# Tuning a minibinder against a cytoplasmic protein from Photorhabdus

Target sequence: MDNCPRCRFTEGSILLPEGYQEQTVNIIIAPDAPALNISRDQLVEGEDLSSYLTRQKGLLKNGLRDWQLLEEQPATLGDNLLQGTALLSRYRPKKGQQVYQYQAVFLLDEKKTLIFTLSSQQAFTDAQRQWLDDCLNSFHF

Starting binder: SIVFEFPPGWPFGGPIATAEDATEPLTAEITFIPRIEDDRPVSATIRVFDADGNEIARVELTEEDLRRPDRVEVDN

Co-folded model of the target and the binder:
């Protein structure tokens, strides 16, 4: 196997055992700030980023109560290392409650995505958006 | 304690984490080990780290735990 998959975590990576697939989420948690999720996914056969996002929006619309896309715009990761898409959305998990999600999605290669997600029960402030942009800009391999 | 909620649409959406009693930043790592054949998770591990990178909590989730993972609470 020329391209053995690896499980990546904070300290490094290891080869995945045969027959297994890694799915890891890293979460940054602070007392007075929205948590930042870092998750990974794979495109299905024949997808590009655009069709992947179309499929994901469909899943979100069907799975989340009152889900609504509010913004969609280009995004960059690192110092112009990768180009991707940022989505701002909102859903209502319970009556009287709202959750806003800001998600920046990038392709690492032809099949793998890297997804950064902020979630908040309030609309994001300019400071929170800038904080995420700073985090994304600090990315390096 | 830290509460992890797994809304529909993960891993794209990812879990939502809330730390009700945290006084400083924490990080967490959740690793799922699914079978390639059907993409169903067979286990998961939640690890929580303090600001210095020390692991301060760990929870192992079995396949039964993952069947309906609405919320998971981790003591810290």
């Amino acid at each position: 196997m020329d391209n053995c998959p690896r499980c990546r975590f904070t300290e490094g990576s290891i080869l995945l055992p045969e027959g297994y697939q890694e799915q890891t989420v890293n979460i940054i948690i602070a007392p007075d700030a929205p948590a930042l999720n870092i998750s990974r996914d794979q495109l299905v056969e024949g997808e590009d980023l655009s069709s992947y996002l179309t499929r994901q929006k469909g899943l979100l619309k069907n799975g989340l109560r009152d889900w609504q896309l509010l913004e969609e715009q280009p995004a960059t990761l690192g110092d112009n290392l990768l180009q991707g898409t940022a989505l701002l959305s909102r859903y209502r998990p319970k009556k009287g409650q709202q959750v806003y999600q800001y998600q920046a999605v990038f392709l690492l290669d032809e099949k793998k995505t890297l997804i950064f997600t902020l979630s908040s029960q309030q609309a994001f402030t300019d400071a929170q958006r800038q904080w995420l942009d700073d985090c994304l800009n600090s990315f390096h391999f | 304690s830290i509460v992890f909620e797994f809304p529909p649409g993960w891993p794209f959406g990812g879990p939502i984490a809330t730390a009700e009693d945290a006084t400083e930043p924490l990080t967490a790592e959740i690793t799922f080990i699914p079978r390639i054949e059907d993409d169903r998770p067979v286990s998961a591990t939640i690890r929580v780290f303090d600001a210095d990178g020390n692991e301060i909590a760990r929870v192992e989730l079995t396949e039964e735990d993952l069947r309906r993972p609405d919320r998971v609470e981790v003591d810290n």

The structures and binding effects described here are computed predictions, and none was measured.

## 1. Phe4Pro + Glu29Ser

With Phe4Pro + Glu29Ser, interaction with the target was predicted to be disfavoured relative to the starting binder. Phe4, in the binder's first strand, had rested against target Ile27, and Glu29, in its third, against target Phe9 and Thr24. The mutant could not be placed reliably. Proline lacks a backbone NH and serine has little reach, so either could have been responsible.

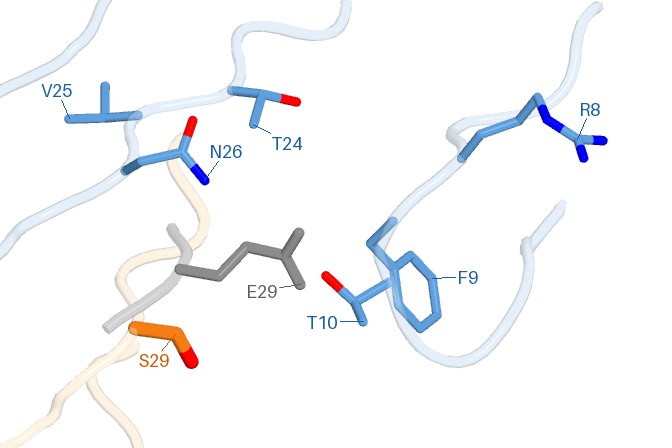
Glu29Ser near target Phe9, Thr24 and Asn26, with the old side chain in gray, the new one in orange and target residues in blue. Throughout, dashed lines are the polar contacts of just the one model drawn; the text follows the consensus of the predictions, so the two can differ.

## 2. Pro7Ile + Trp10Tyr + Ile36Lys

Modelled binding after Pro7Ile + Trp10Tyr + Ile36Lys improved. Pro7 had only grazed the target, whereas Ile7 settled against target Gly63 and Leu64. Loop position 10 traded a faint contact with target Gln23 for one with Gln56. Lys36 gave up isoleucine's backbone hydrogen bond to target Gly19 and its packing with target Tyr20 and Gln21.

The whole pose shifted, bringing binder Pro11 against target Leu59, so no single mutation could take the credit. This mutant became the running best.

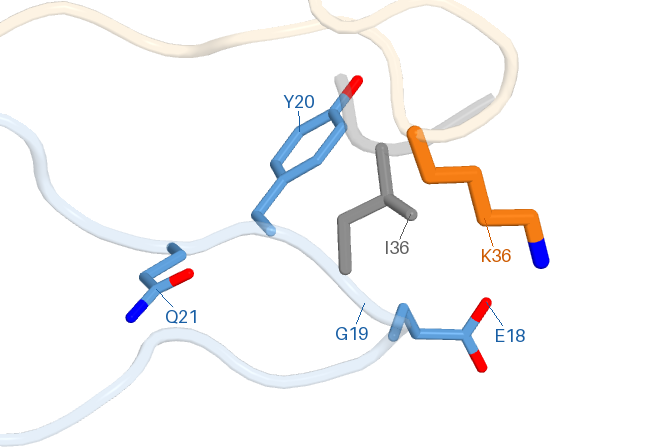
Ile36Lys beside target Gly19, Tyr20 and Gln21.

## 3. Phe4Trp

Consider Phe4Trp: relative to the running best, predicted affinity was sharply lowered. Phenylalanine had lain against target Ile27, and with tryptophan no dependable complex emerged. The larger ring may not have fitted between the binder's first strand and that hydrophobic surface.

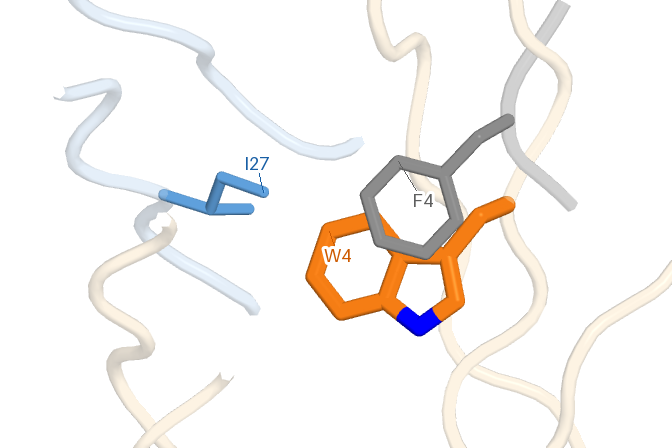
Phe4Trp next to target Ile27.

## 4. Pro11Gly + Thr23Arg

The modelled grip of the Pro11Gly + Thr23Arg mutant loosened. Pro11 had nestled against Leu59 and Leu60 on a target helix, while glycine merely brushed target Gln56 and Leu59. Position 23 stayed at the fringe of target Pro31 as either residue. Contacts also shifted elsewhere, but losing proline's nonpolar ring and its restraint on the loop was a plausible cause.

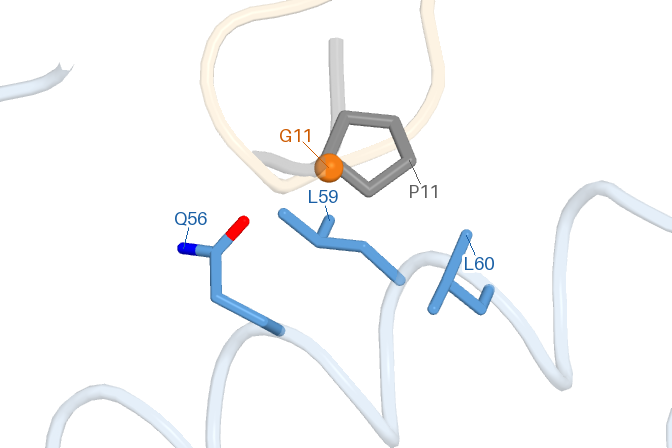
Pro11Gly near target Gln56, Leu59 and Leu60.

## 5. Ala28Trp + Ile30Met + Ile33Met

The Ala28Trp + Ile30Met + Ile33Met mutant lost much of its predicted affinity. All three sites lay in the binder's third strand. Ala28 and Ile30 had paired backbone to backbone with target Ile27 and Val25, also packing against them, and Ile33 had touched target Tyr20. The mutant's placement was uncertain. Tryptophan may have crowded the paired strands, and the methionines gave up the β-branching that favours a strand.

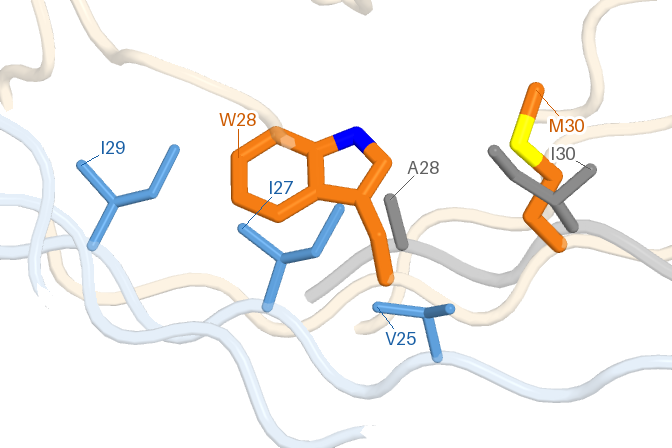
Ala28Trp and Ile30Met with target Val25, Ile27 and Ile29.

## 6. Phe12Arg + Ile30Ala

Phe12Arg + Ile30Ala greatly weakened predicted binding. Phe12 had reached from a binder loop into a largely hydrophobic target pocket lined by Tyr52, Leu53, Leu60, Val105 and Ile115, among others. No trustworthy pose remained. Arginine's long, charged side chain may have been hard to accommodate, but alanine also removed most of the side chain that had met target Val25, so the cause was ambiguous.

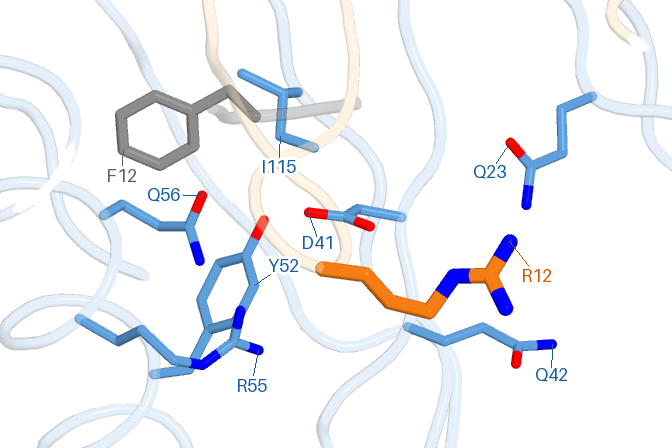
Phe12Arg, with the mutant laid onto the earlier design's pose, near target Asp41, Tyr52, Gln56 and Ile115.

## 7. Ala17Arg

Under Ala17Arg, the modelled interaction was strongly disfavoured. Ala17, in the binder's second strand, had tucked its methyl group against target Ile27 while its backbone hydrogen-bonded to target Asn37. The arginine mutant found no convincing position, suggesting that this close approach left little room for a long, charged side chain.

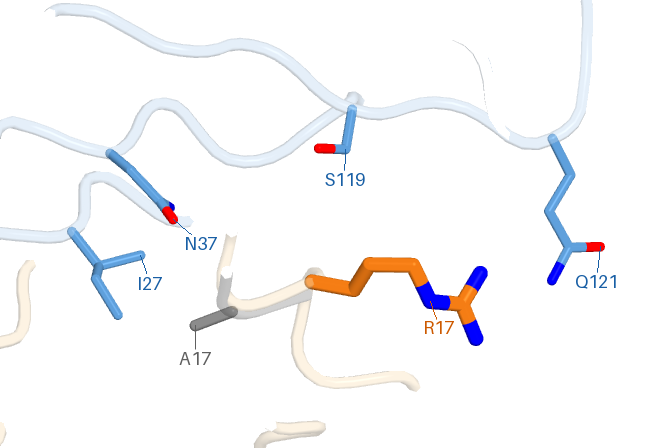
Ala17Arg near target Ile27, Asn37 and Ser119.

## 8. Phe12Tyr + Thr18Ile + Glu60Val

Predicted binding after Phe12Tyr + Thr18Ile + Glu60Val deteriorated badly. Phe12 had filled the pocket, Thr18 had skimmed target Ala35 and Ser119, and Glu60 had made no lasting target contact. The complex could no longer be modelled with confidence. Burying tyrosine's hydroxyl might have been costly, though the two strand mutations could also have disturbed the binder itself.

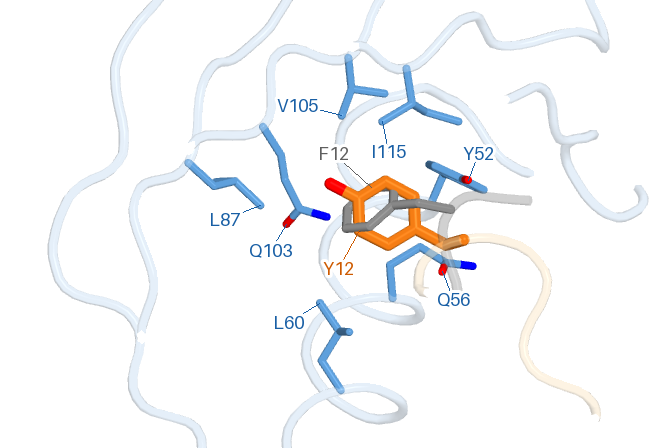
Phe12Tyr among target Tyr52, Leu60, Gln103, Val105 and Ile115.

## 9. Pro15Glu + Phe32Ile

Next came Pro15Glu + Phe32Ile, for which computed affinity fell far below the running best. Pro15 had lightly touched target Val25 and Asn37, while Phe32 had paired its backbone with target Gln23 and leaned against that residue. The mutant's pose was unresolved. Losing proline may have relaxed the binder's loop, or isoleucine may have been a poor substitute for a flat ring.

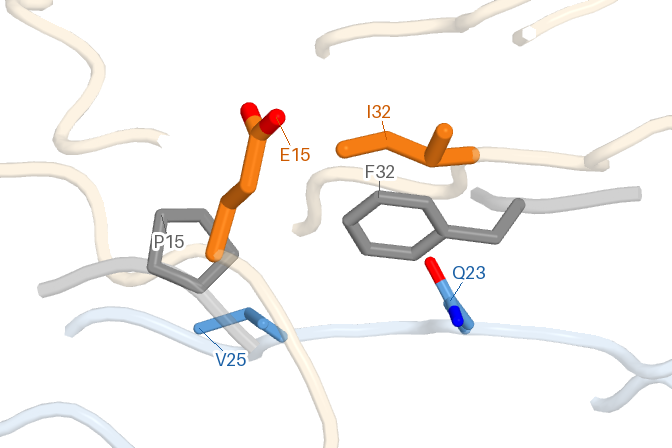
Phe32Ile and Pro15Glu near target Gln23 and Val25.

## 10. Glu55Pro

The predicted grip of the Glu55Pro mutant tightened. Neither residue at this loop position kept any contact with the target. Elsewhere, binder Ile30 gained packing with target Ile27 as binder Phe4 lost it, and binder Pro34 met target Gln23. These contacts did not clearly explain the gain, though proline may have stiffened the binder. Glu55Pro was carried forward.

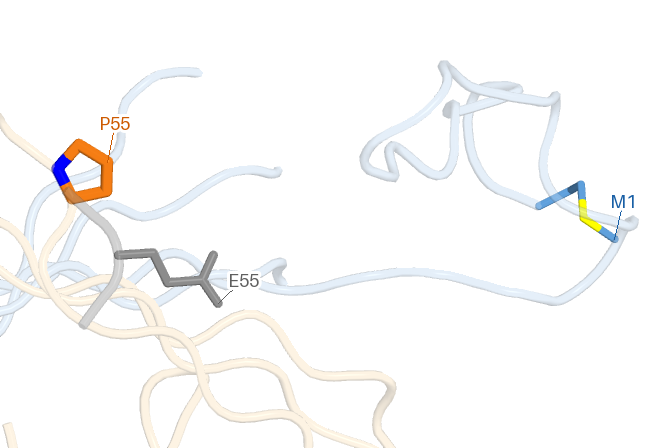
Glu55Pro, shown with target Met1.

## 11. Ile33Val

The Ile33Val mutant kept about the same predicted affinity. Isoleucine had pressed against target Tyr20, whereas the shorter valine only grazed target Gln21 and Glu22. Valine preserved the β-branching, and the lost contact apparently mattered little. The running best retained Ile33.

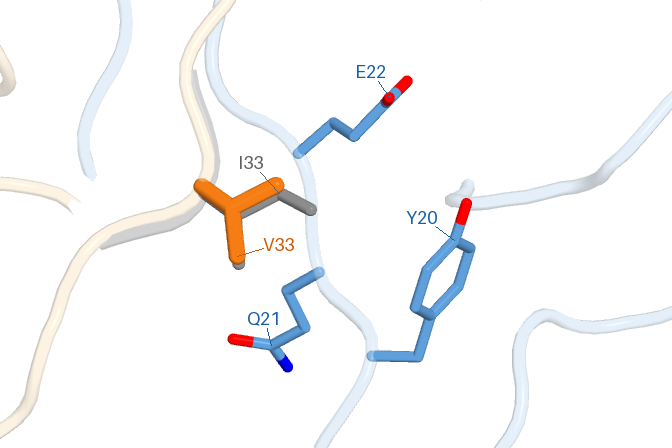
Ile33Val beside target Tyr20, Gln21 and Glu22.

## 12. Phe12Trp + Thr31Ile

Phe12Trp + Thr31Ile weakened modelled binding. Tryptophan occupied the same pocket as phenylalanine and added a hydrogen bond to target Gln103, but the backbone bond to target Ser39 disappeared. Position 31 switched its packing from target Glu22 to Cys7, and binder Leu26 and Glu29 lost packing along the target strand. The bigger ring could fit, but together these mutations may have strained the neighbouring interface.

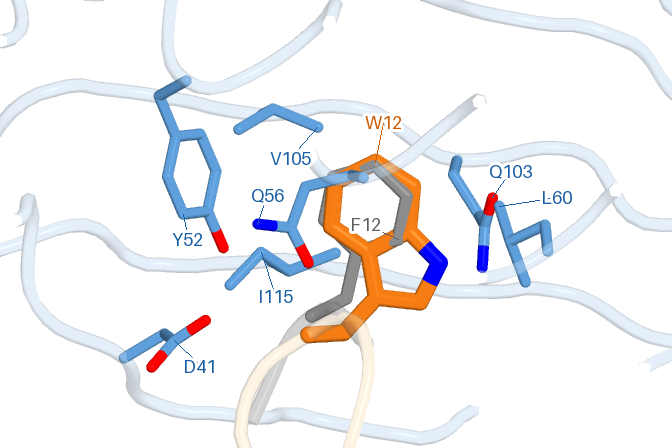
Phe12Trp among target Tyr52, Gln56, Leu60, Gln103 and Ile115.

## 13. Pro34Arg

With Pro34Arg, interaction with the target was predicted to be favoured. Proline, near the end of the binder's third strand, had simply rested against target Gln23. Arginine kept that contact, added a hydrogen bond to the same residue and paired its backbone with target Gln21. A backbone NH and a long polar side chain probably suited this glutamine-bearing strand edge.

Farther away, binder Phe4 gained packing with target Ile27 and Ile29, while binder Ile7 left target Gly63 and Leu64. The mutant became the running best.

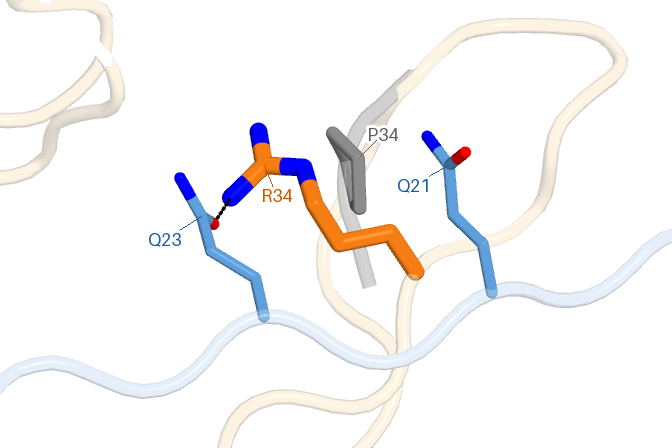
Pro34Arg with target Gln21 and Gln23.

## 14. Tyr10Phe + Phe12Asp + Phe32Tyr

Computed binding after Tyr10Phe + Phe12Asp + Phe32Tyr remained comparable. By this point Tyr10 lay against target Leu60 and hydrogen-bonded to target Gln101 and Gln103, and phenylalanine kept none of this. Asp12 abandoned the pocket, only brushing target Asp41 and Gln56. Tyr32 preserved the backbone pairing with target Gln23 and added packing there.

The contacts did not explain why such losses cost so little. A filled pocket was evidently not essential in this combination, and the strand pairing may have sufficed. The mutations were not kept.

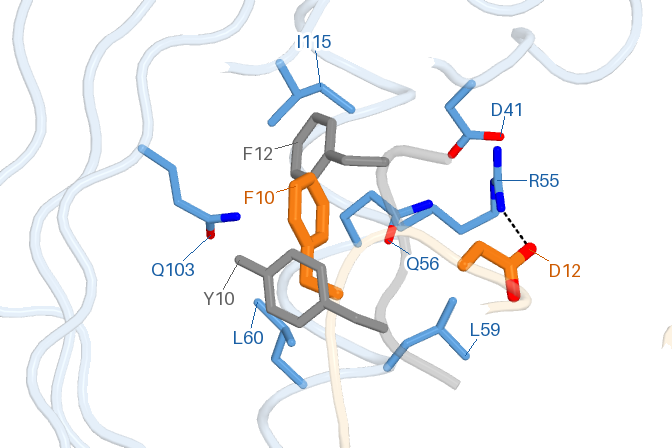
Phe12Asp and Tyr10Phe, with the old binder laid onto the new pose, near target Asp41, Gln56, Leu60 and Gln103.

## 15. Leu26Trp

For Leu26Trp, predicted affinity was lower than that of the running best. Both residues, at the start of the third strand, paired their backbone with target Ile29, and tryptophan added packing against it. Binder Ile2 also reached that residue, while binder Tyr10 lost packing with target Gln103. The contacts offered no clear reason for the decline, but extra bulk here did not pay.

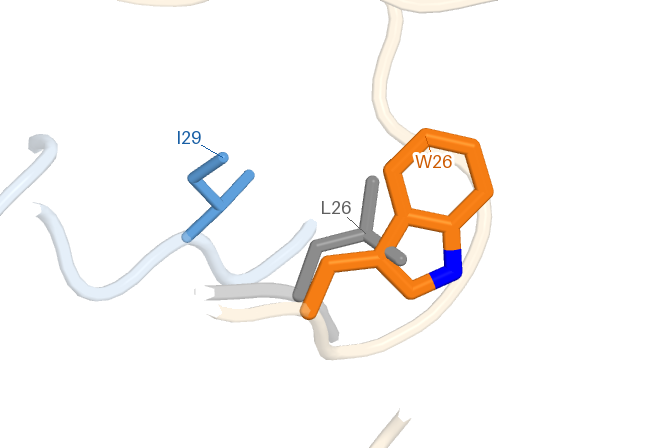
Leu26Trp beside target Ile29.

## 16. Ala28Gln + Glu29Asp + Ile30Leu

The modelled grip of the Ala28Gln + Glu29Asp + Ile30Leu mutant loosened greatly. Backbone pairing with target Ile27 and Val25 survived, and Gln28 touched target Ile27 as alanine had. Asp29 kept glutamate's hydrogen bond to target Asn26 but no longer lay against target Thr24, and Leu30 lost isoleucine's packing with target Ile27.

These changes looked modest for so large a drop. Aspartate and leucine both favour strands less than the residues they replaced, which may have contributed.

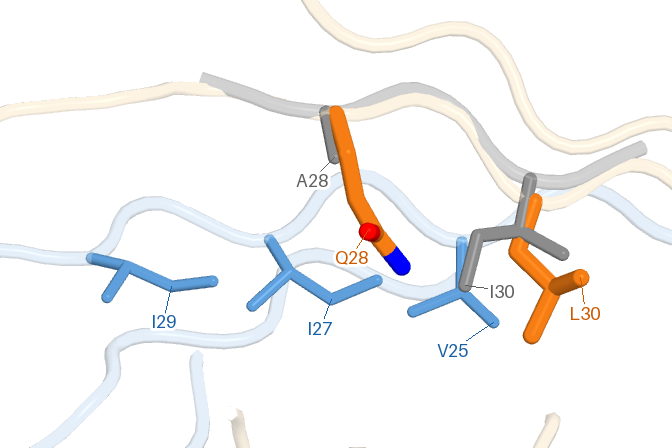
Ala28Gln and Ile30Leu with target Val25, Ile27 and Ile29.

## 17. Tyr10Arg + Arg34Tyr

The Tyr10Arg + Arg34Tyr mutant lost predicted affinity. Arg10 gave up tyrosine's contacts with target Leu60, Gln101 and Gln103, only skimming target Gln21, Gln23 and Gln56. Tyr34 retained the backbone pairing and packing but lost arginine's hydrogen bond to target Gln23. Since mutant 14 had shed Tyr10's contacts without apparent cost, the change at 34 or the new charge at 10 may have mattered more.

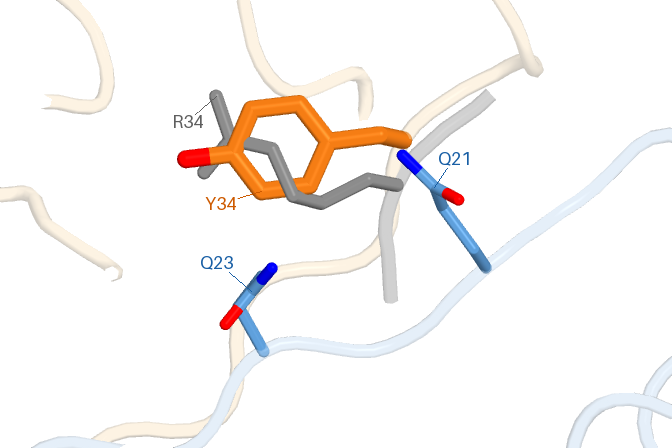
Arg34Tyr with target Gln21 and Gln23.

## 18. Ile16Leu + Ala19Val

Ile16Leu + Ala19Val improved predicted binding. In the binder's second strand, Leu16 kept isoleucine's contacts with target Asn37 and Thr117, while Val19 held alanine's contact with target Ile29 and also reached target Ala35. Binder Leu26 gained packing with target Ile29, although binder Tyr10 and Phe12 lost a little elsewhere. A snugger hydrophobic fit around target Ile29 was a plausible reason, but neither mutation was tried alone. Both were kept.

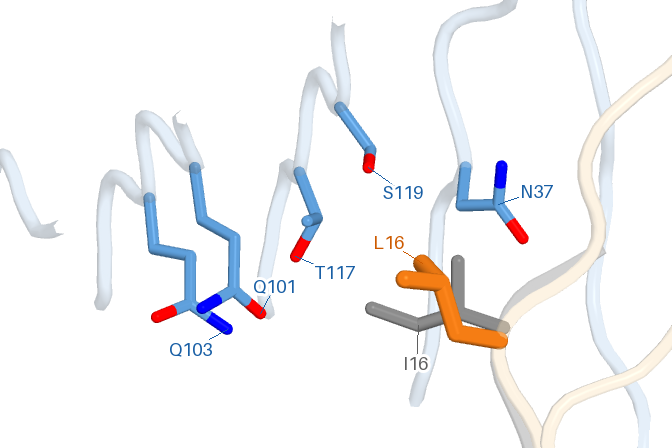
Ile16Leu near target Asn37, Thr117 and Ser119.

## What this target wants from a binder

The best design overall was mutant 18, predicted to bind far better than the start, with a confidently modelled interface. It carried Pro7Ile + Trp10Tyr + Ile16Leu + Ala19Val + Pro34Arg + Ile36Lys + Glu55Pro.

Final binder: SIVFEFIPGYPFGGPLATVEDATEPLTAEITFIRRKEDDRPVSATIRVFDADGNPIARVELTEEDLRRPDRVEVDN

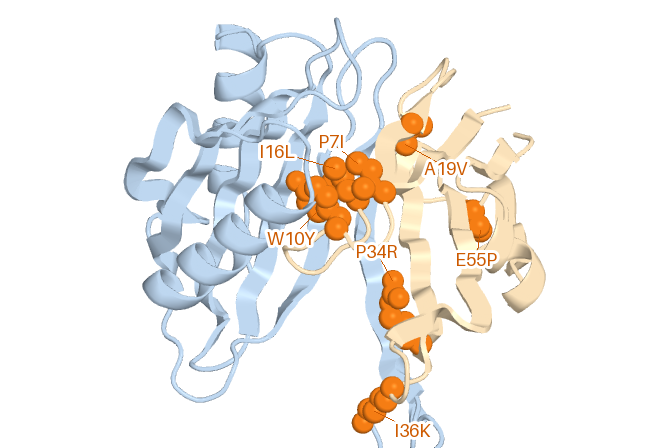
The final complex, with the target in pale blue, the binder in pale orange and side chains that differ from the start as orange spheres.

The predictions favoured a long strand pairing, with binder positions 26, 28, 30, 32, 34 and 36 running antiparallel along the target from Ile29 to Gly19. Arginine did better than proline at 34, where it could hydrogen-bond through both backbone and side chain. Every mutant that changed binder Ala28 or Ile30 fared much worse, although each carried other mutations. Binder position 33 accepted valine as well as isoleucine.

Around target Ile27 and Ile29, the predictions favoured closely fitted nonpolar side chains: binder Phe4, Ala17, Val19 and Leu26, with Leu16 nearby. The clearest things to avoid were tryptophan at 4 or 26 and arginine at 17, each unfavourable on its own.

In the binder's loop, the best design set Tyr10 against target Gln101 and Gln103, Pro11 against target Leu59 and Leu60, and Phe12 in the hydrophobic pocket. No mutant replacing these improved on them, but one that vacated the pocket did about as well. The predictions therefore favoured preserving the paired strand and its hydrophobic flank first, with the pocket as a less certain contributor.